The target was the DUF6907 domain-containing protein from Streptomyces.

Target sequence: MSDRTDVRHEDARTINPAALSSEKVRAQLAGIPQRPTTEAADRPGKVTFFVRGVPVTVDEPEWCTGHSNLNVSNLSDIVHFGSSVEVPVPQPNGTAMPGMEVYLMQWPFAEPGGNSKPFMAVVDDETSEIAALDSVAGLAHADRLRAYADEVERKARHLAVYEAALKNGAQS

Starting minibinder: LSHLRLRDGLSPEEVLERLAYAYDHYDMDGQDRWRAARLYRKFAEFLEEADIDDPDDLARIERKHNAIADFIEYLRRRYGR

Structure prediction before any mutation:
Amino acid sequence: MSDRTDVRHEDARTINPAALSSEKVRAQLAGIPQRPTTEAADRPGKVTFFVRGVPVTVDEPEWCTGHSNLNVSNLSDIVHFGSSVEVPVPQPNGTAMPGMEVYLMQWPFAEPGGNSKPFMAVVDDETSEIAALDSVAGLAHADRLRAYADEVERKARHLAVYEAALKNGAQS
Amino acid sequence: LSHLRLRDGLSPEEVLERLAYAYDHYDMDGQDRWRAARLYRKFAEFLEEADIDDPDDLARIERKHNAIADFIEYLRRRYGR
């Protein structure tokens, strides 16, 4: 008896969300490798994806350190991404959480009308929305971050002076 | 967490199941598919560490849940029939 003929597939519109098999989907969504590929490391500068089971070998950008899944349904699912940098955001409970992540990214086979070029992705932590920046926009963003960091330092130093004044006033 | 009900009447676990359903059943473009996977992973990881008695963590659960709910509605509008 196959899973495809099970009564649980009677009509997708009537499927109870709690009855969904999440194990297989959860593994894919979590980015857990389906199987370590023995072929991934034997071709410098290349990587092989399986598009509906058909092997597709593509150039691996030198900055690429990851792919979500080597087994994909469409060519447009093929993605390269590099290592991330992130801005830690202080939380009221004293911990730090990631606020914004920056990657190099590329979907080389983007759908018609989409962007197939590499870009700098600025990724929002809460929504995972991507701001796709070219190098000029990325450098401008870096300039804004440096200016912000300068202002934050000035605030911290100002507070230190004020804290010292409060201690001297209390002693006087 | 299954006892926690947010603005849409769903628990965090239920919204993740709905995102997984959309991921499995819609023929999404690559960016939307990547975003769905990232949203799922980030929320699932946060739920493993969150302290529901900490009001900051509870507020973060609500924001992440609502972001996913909004994204599911976007997917339904774009790829649903």
């Amino acid at each position: 008896m196959s899973d495809r003929t099970d009564v649980r597939h009677e009509d997708a519109r009537t499927i109870n969300p709690a009855a969904l098999s999440s194990e297989k989907v959860r593994a894919q969504l979590a980015g857990i490798p389906q199987r370590p590929t023995t072929e991934a490391a034997d071709r410098p500068g290349k990587v092989t994806f399986f598009v509906r089971g058909v092997p597709v070998t593509v150039d691996e950008p030198e900055w690429c350190t990851g792919h979500s899944n080597l087994n994909v349904s469409n060519l447009s699912d093929i993605v390269h991404f590099g290592s991330s940098v992130e801005v830690p955001v202080p939380q009221p409970n004293g911990t730090a959480m990631p606020g914004m992540e920056v990657y190099l990214m590329q979907w080389p086979f983007a759908e018609p009308g989409g962007n197939s070029k590499p870009f700098m992705a600025v990724v929002d932590d809460e929504t995972s929305e991507i701001a796709a920046l070219d190098s000029v926009a990325g450098l401008a963003h870096a300039d804004r971050l440096r200016a912000y960091a300068d202002e934050v330092e000035r605030k911290a130093r100002h507070l230190a002076v004020y804290e010292a004044a409060l201690k001297n006033g209390a002693q006087s | 967490l299954s006892h926690l009900r947010l603005r849409d009447g769903l628990s965090p676990e239920e919204v993740l199941e709905r995102l997984a359903y959309a991921y499995d059943h819609y023929d999404m473009d690559g960016q939307d598919r990547w975003r769905a996977a990232r949203l799922y992973r980030k929320f699932a990881e946060f739920l493993e560490e969150a302290d529901i008695d900490d009001p900051d963590d509870l507020a973060r659960i609500e924001r992440k849940h609502n972001a996913i709910a909004d994204f599911i509605e976007y997917l339904r509008r774009r790829y649903g029939r």

All structures were computed, and every change in binding reflects a model's assessment of the interface rather than a measurement.

## Round 1

The binder substitutions M28R/A37R/K64Q were predicted to impair binding severely, so the starting design remained the incumbent. The variant could not be placed reliably. Arginine may have crowded target L29, which the small A37 had touched, while glutamine removed the charge that had paired K64 with target D125.

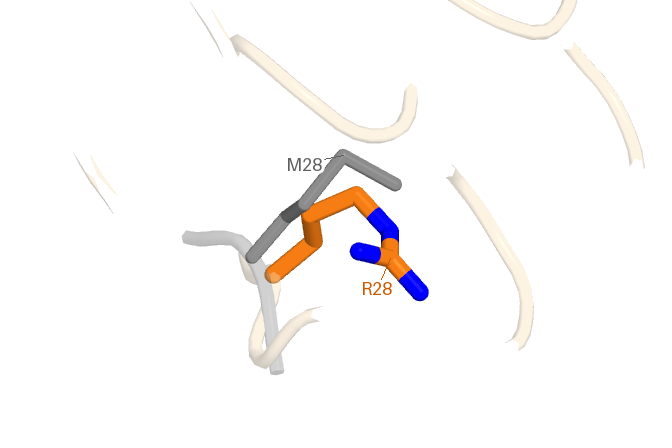
M28R overlaid on the earlier pose, with the old side chain gray and the new orange; target residues, blue in the close-ups, are too distant to appear here. Only one of the repeated predictions is pictured each time, with dashes for its possible hydrogen bonds; the text goes by what most predictions agree on, which may be fewer bonds.

## Round 2

Y23F/R38H/D56Y increased predicted affinity and became the incumbent. As the binder shifted, F23 reached target Q28 and I32 besides L29, suggesting that a nonpolar ring suited this patch. H38 gave up arginine's salt bridge to target E101 but kept a hydrogen bond to S128. Position 56 traded contact with target P92 for a hydrogen bond to Q91.

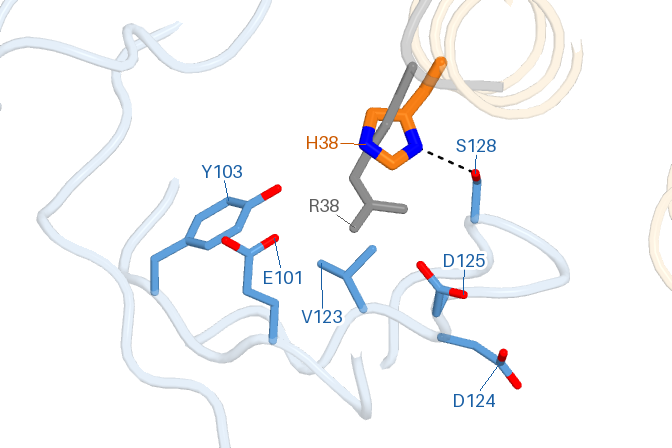
R38H beside target E101, V123 and S128.

## Round 3

Q31D/R35Q was predicted to destabilize the complex greatly and was discarded. In the incumbent, Q31 lay against target W107, and R35 contacted S128, E129 and the T127 backbone. Losing positive charge near this acidic stretch may have mattered, although no dependable structure emerged.

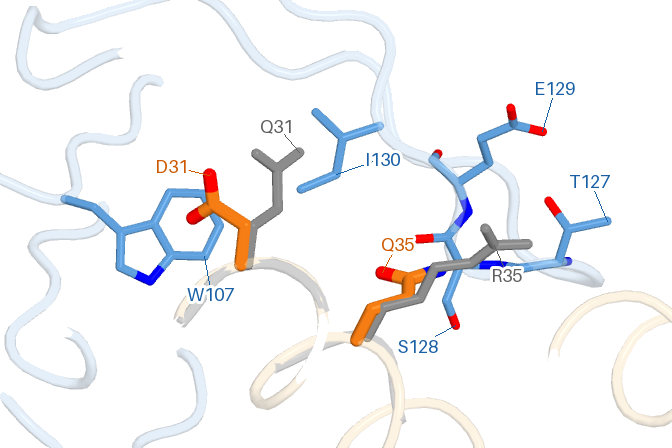
Q31D/R35Q on the earlier pose, with target W107 and T127 to I130.

## Round 4

R18K/Q31E/K64R was predicted to improve binding and was adopted. Position 18 made no lasting contact, and E31 still rested on target W107. R64 preserved the salt bridge to target D125, added a hydrogen bond to its backbone and touched E126. Arginine's broader charged group plausibly helped, although binder R60 lost its own bridge to D125.

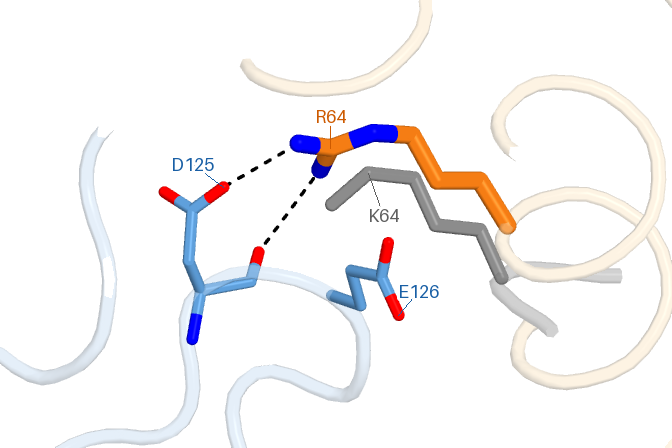
K64R with target D125 and E126.

## Round 5

With D29Y/R35Y/Y40W, predicted affinity was far lower, and the incumbent stood. No credible arrangement was found. Replacing D29 removed a like charge near target E111, but the variant also lost R35's salt bridge to target E129 and enlarged the ring facing target V25 and L29.

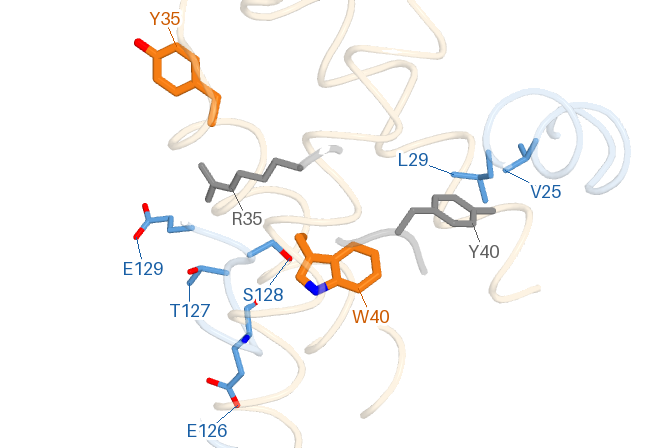
R35Y/Y40W on the earlier pose, with target V25, L29 and E129.

## Round 6

D8G/A20R/R64K was predicted to be very harmful and was rejected, its placement unresolved. The reversion gave up arginine's contacts with target D125 and E126, but earlier designs had tolerated lysine there. Suspicion therefore also fell on the bulky R20 near target V25, or on a more flexible binder loop at G8.

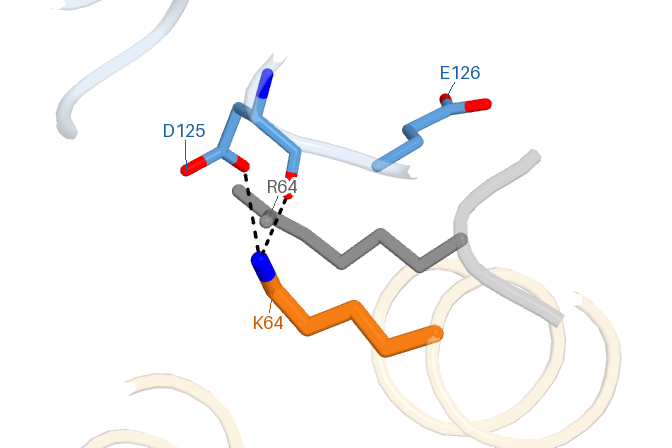
R64K beside target D125 and E126.

## Round 7

Predicted affinity was higher for A44Q/R60Q, which replaced the incumbent. Q44 had no consistent target partner, and Q60 touched target M97 as arginine had. The binder moved, bringing W34 and H38 against target Q34, but the substituted residues' contacts did not explain the gain.

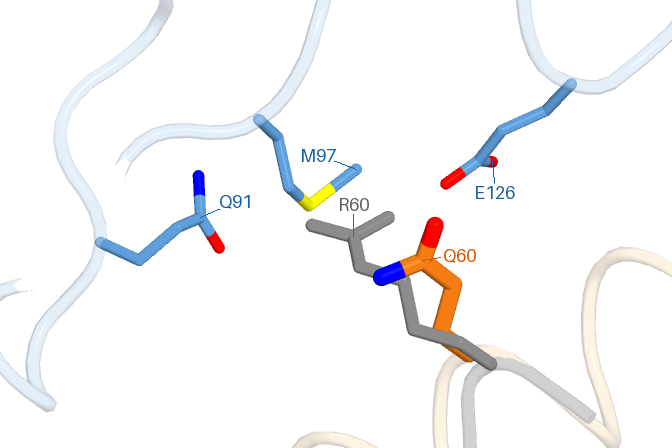
R60Q with target Q91, M97 and E126.

## Round 8

R5Y/D29Y/R41F sharply decreased predicted affinity and was dropped. Binder R5 and D29 had made little or no contact, whereas R41 had donated a hydrogen bond to the target L29 backbone, which phenylalanine's side chain cannot do. That loss was a plausible cause, though the variant's position was uncertain.

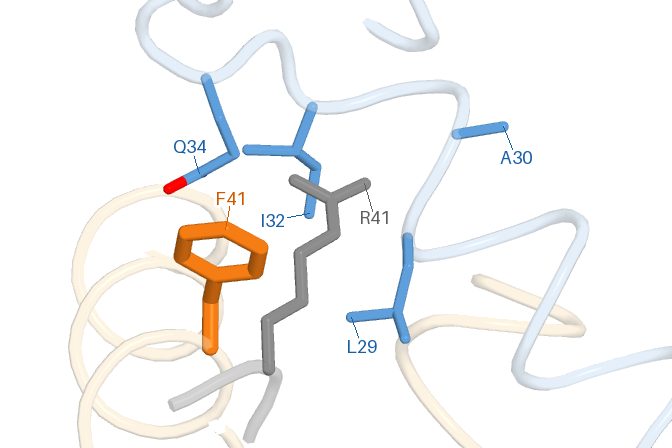
R41F on the earlier pose, with target L29, I32 and Q34.

## Round 9

H3G/H65F/R77E was predicted to stabilize the complex and became the incumbent. G3 only grazed target A12, and E77 stayed clear of the interface. Unlike histidine, F65 met target L20, as did binder P12 and L16 in the shifted complex. This hydrophobic cluster probably outweighed R35's lost contacts with target T127 and S128.

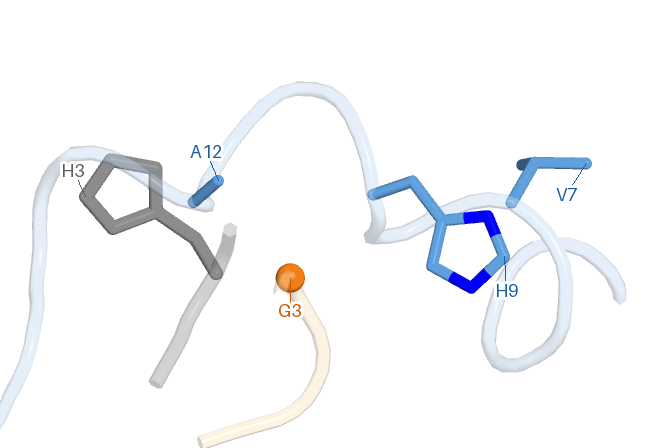
H3G near target V7, H9 and A12.

## Round 10

E31Q/I52L was predicted to be harmless, leaving binding about the same and the incumbent in place. Q31 stayed on target W107 and added a hydrogen bond to N115, while L52 kept target P17 but lost I15. Either both changes mattered little or they offset each other.

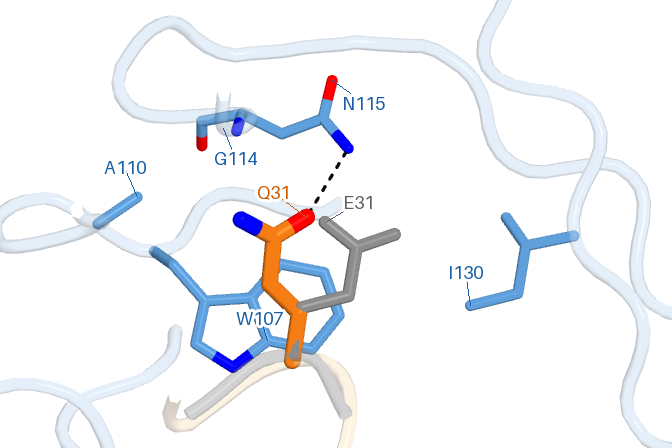
E31Q with target W107 and N115.

## Round 11

L19Y/Y56L lowered predicted affinity and was not retained. Y19 still touched target V25, and L56 kept target P92 while adding N93. Binder Q60 lost contact with target E126, but otherwise the contacts offered little explanation.

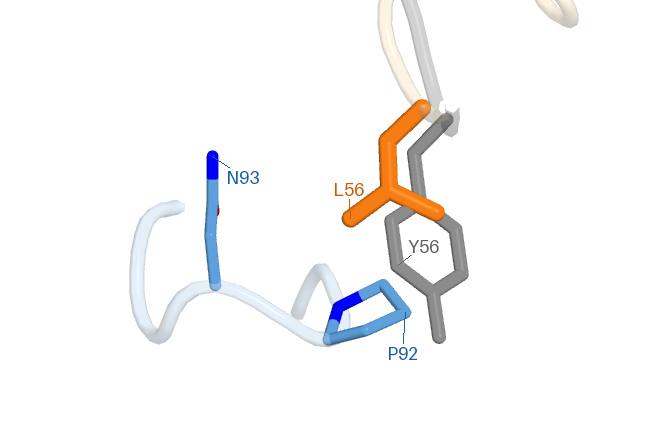
Y56L against target P92 and N93.

## Round 12

F46A/I52L was predicted to impair binding and was set aside. Alanine no longer reached target M97, and L52 again lost target I15. Since I52L had been tolerated in round 10, removal of the F46 ring was the likelier cause.

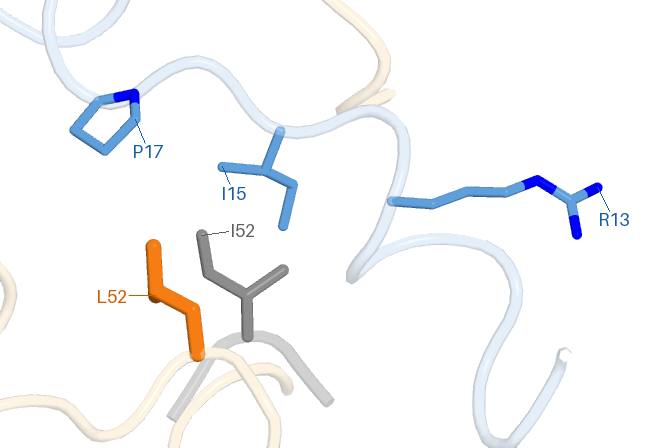
I52L with target R13, I15 and P17.

## Round 13

Predicted affinity fell steeply with D24T/L39S/R41H, so the incumbent was kept. T24 lost the salt bridge to target K24 and the hydrogen bond to Q28. S39 retained a backbone hydrogen bond to target S128 but not leucine's packing. H41, perhaps too short, lost arginine's hydrogen bonds to the target backbone at L29, I32 and P33.

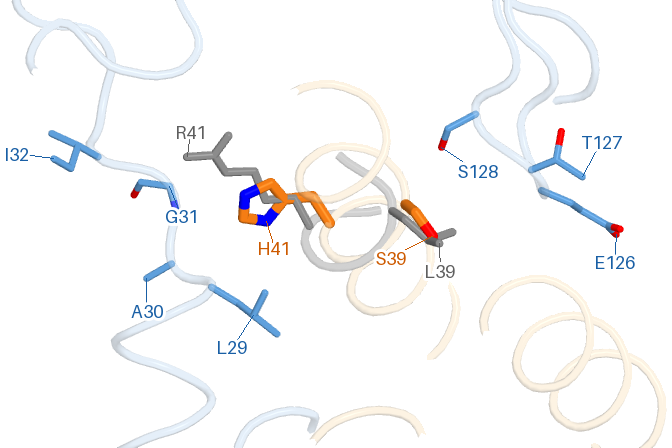
L39S/R41H with target L29, I32, T127 and S128.

## Round 14

R33E/F46V was predicted to destabilize the complex strongly and was rejected. The salt bridge between binder R33 and target D77 gave way to adjacent negative charges, which presumably repelled each other. Valine, like alanine before it, fell short of target M97, and the binder shifted.

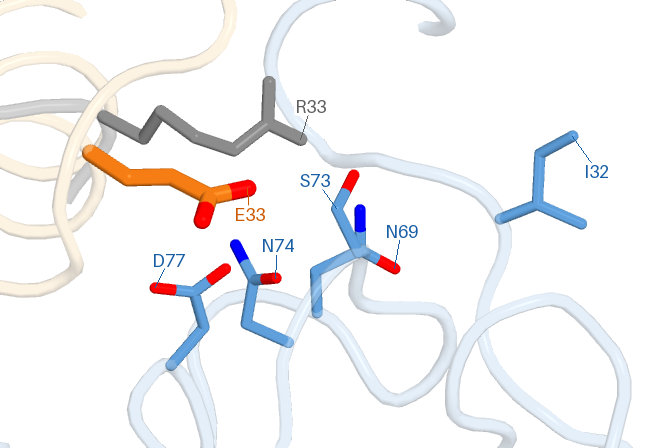
R33E beside target I32 and D77.

## Round 15

For E31M/R35L, predicted affinity was much lower, and the incumbent remained. Binder E31 and R35 had rested on target W107 and I130, respectively. Hydrophobic replacements might have seemed suitable, yet no reliable complex formed in the model, as with the earlier variants lacking R35.

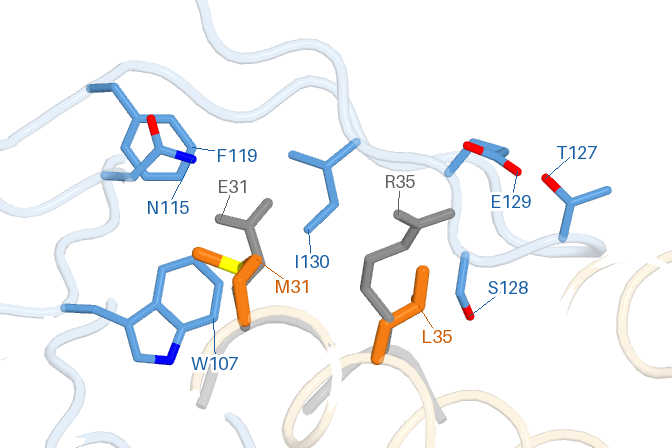
E31M/R35L on the earlier pose, with target W107, E129 and I130.

## Round 16

L16F/A20T/Q44I decreased predicted affinity and was discarded. F16 kept target L20 but lost S21 and S22, and T20 lost alanine's backbone hydrogen bond to target Q28. Q44 had by now acquired hydrogen bonds to target S21 and the L20 backbone, which isoleucine's nonpolar side chain could not supply.

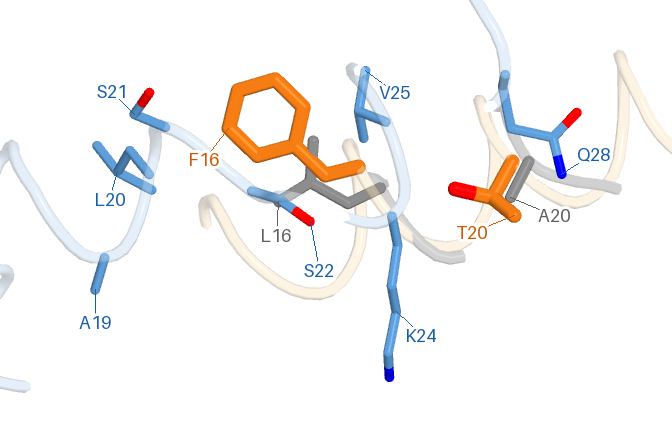
L16F/A20T with target L20, S21, S22 and Q28.

## Round 17

F23Y/G30P/I52L was predicted to be highly harmful and was not adopted. Y23 exchanged target Q28 and I32 for V25, and L52 left the interface. Proline, lacking an amide hydrogen, lost G30's backbone hydrogen bond to target S76. The binder shifted, pulling P12 and L16 off target L20.

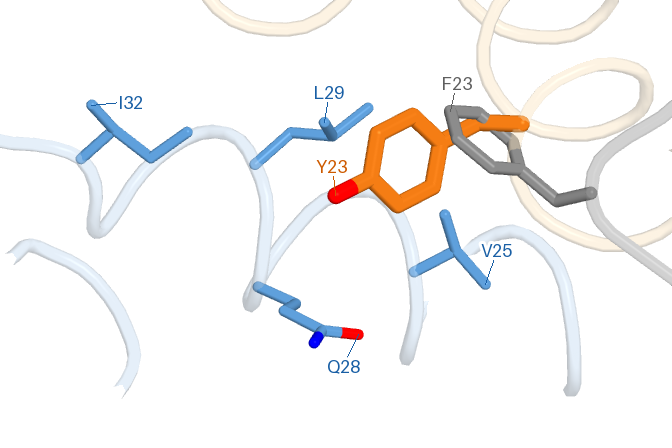
F23Y with target V25, Q28, L29 and I32.

## Round 18

A20S/Q44M was predicted to impair binding, leaving the incumbent unchanged. S20 added a hydrogen bond to target Q28 but lost contact with K24. M44 touched target P17 and S21 without glutamine's hydrogen bonds, again suggesting that packing alone could not replace them.

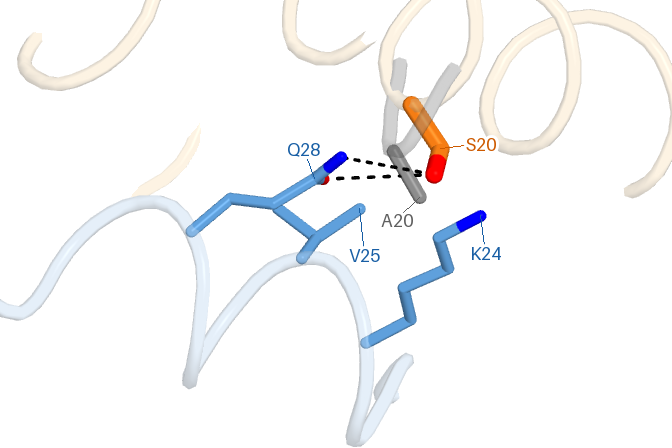
A20S with target K24, V25 and Q28.

## The final design

The best design was that of round 9, with far higher predicted affinity than the start and a confidently modelled interface. It carried H3G/R18K/Y23F/Q31E/R38H/A44Q/D56Y/R60Q/K64R/H65F/R77E.

Final sequence: LSGLRLRDGLSPEEVLEKLAYAFDHYDMDGEDRWRAAHLYRKFQEFLEEADIDDPYDLAQIERRFNAIADFIEYLRERYGR

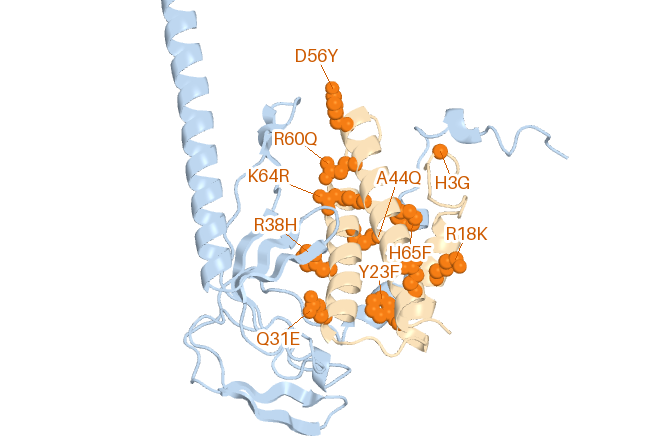
The final complex, with the target pale blue, the binder pale orange and substituted side chains as orange spheres.

## What the predictions favored

Because substitutions came in groups, individual preferences remained inferences. The predictions favored hydrophobic cover for the target's nonpolar patches: binder L16 and F65 on L20, F23 on L29 and I32, and F46 on M97. Binder W34, never varied, lay against target F81, M105, W107 and I130.

Acidic target residues were best met by positive side chains, with binder R33 at D77, K42 and R64 at D125, and R63 at E126. Binder D24 conversely paired with target K24. Hydrogen-bonding side chains were favored at binder positions 41 and 44, arginine for the target's L29 to P33 backbone and glutamine for its L20 and S21.

The predictions argued against replacing binder R35 or R41, shrinking F46, enlarging A20, introducing proline at G30, or placing a negative charge opposite target D77.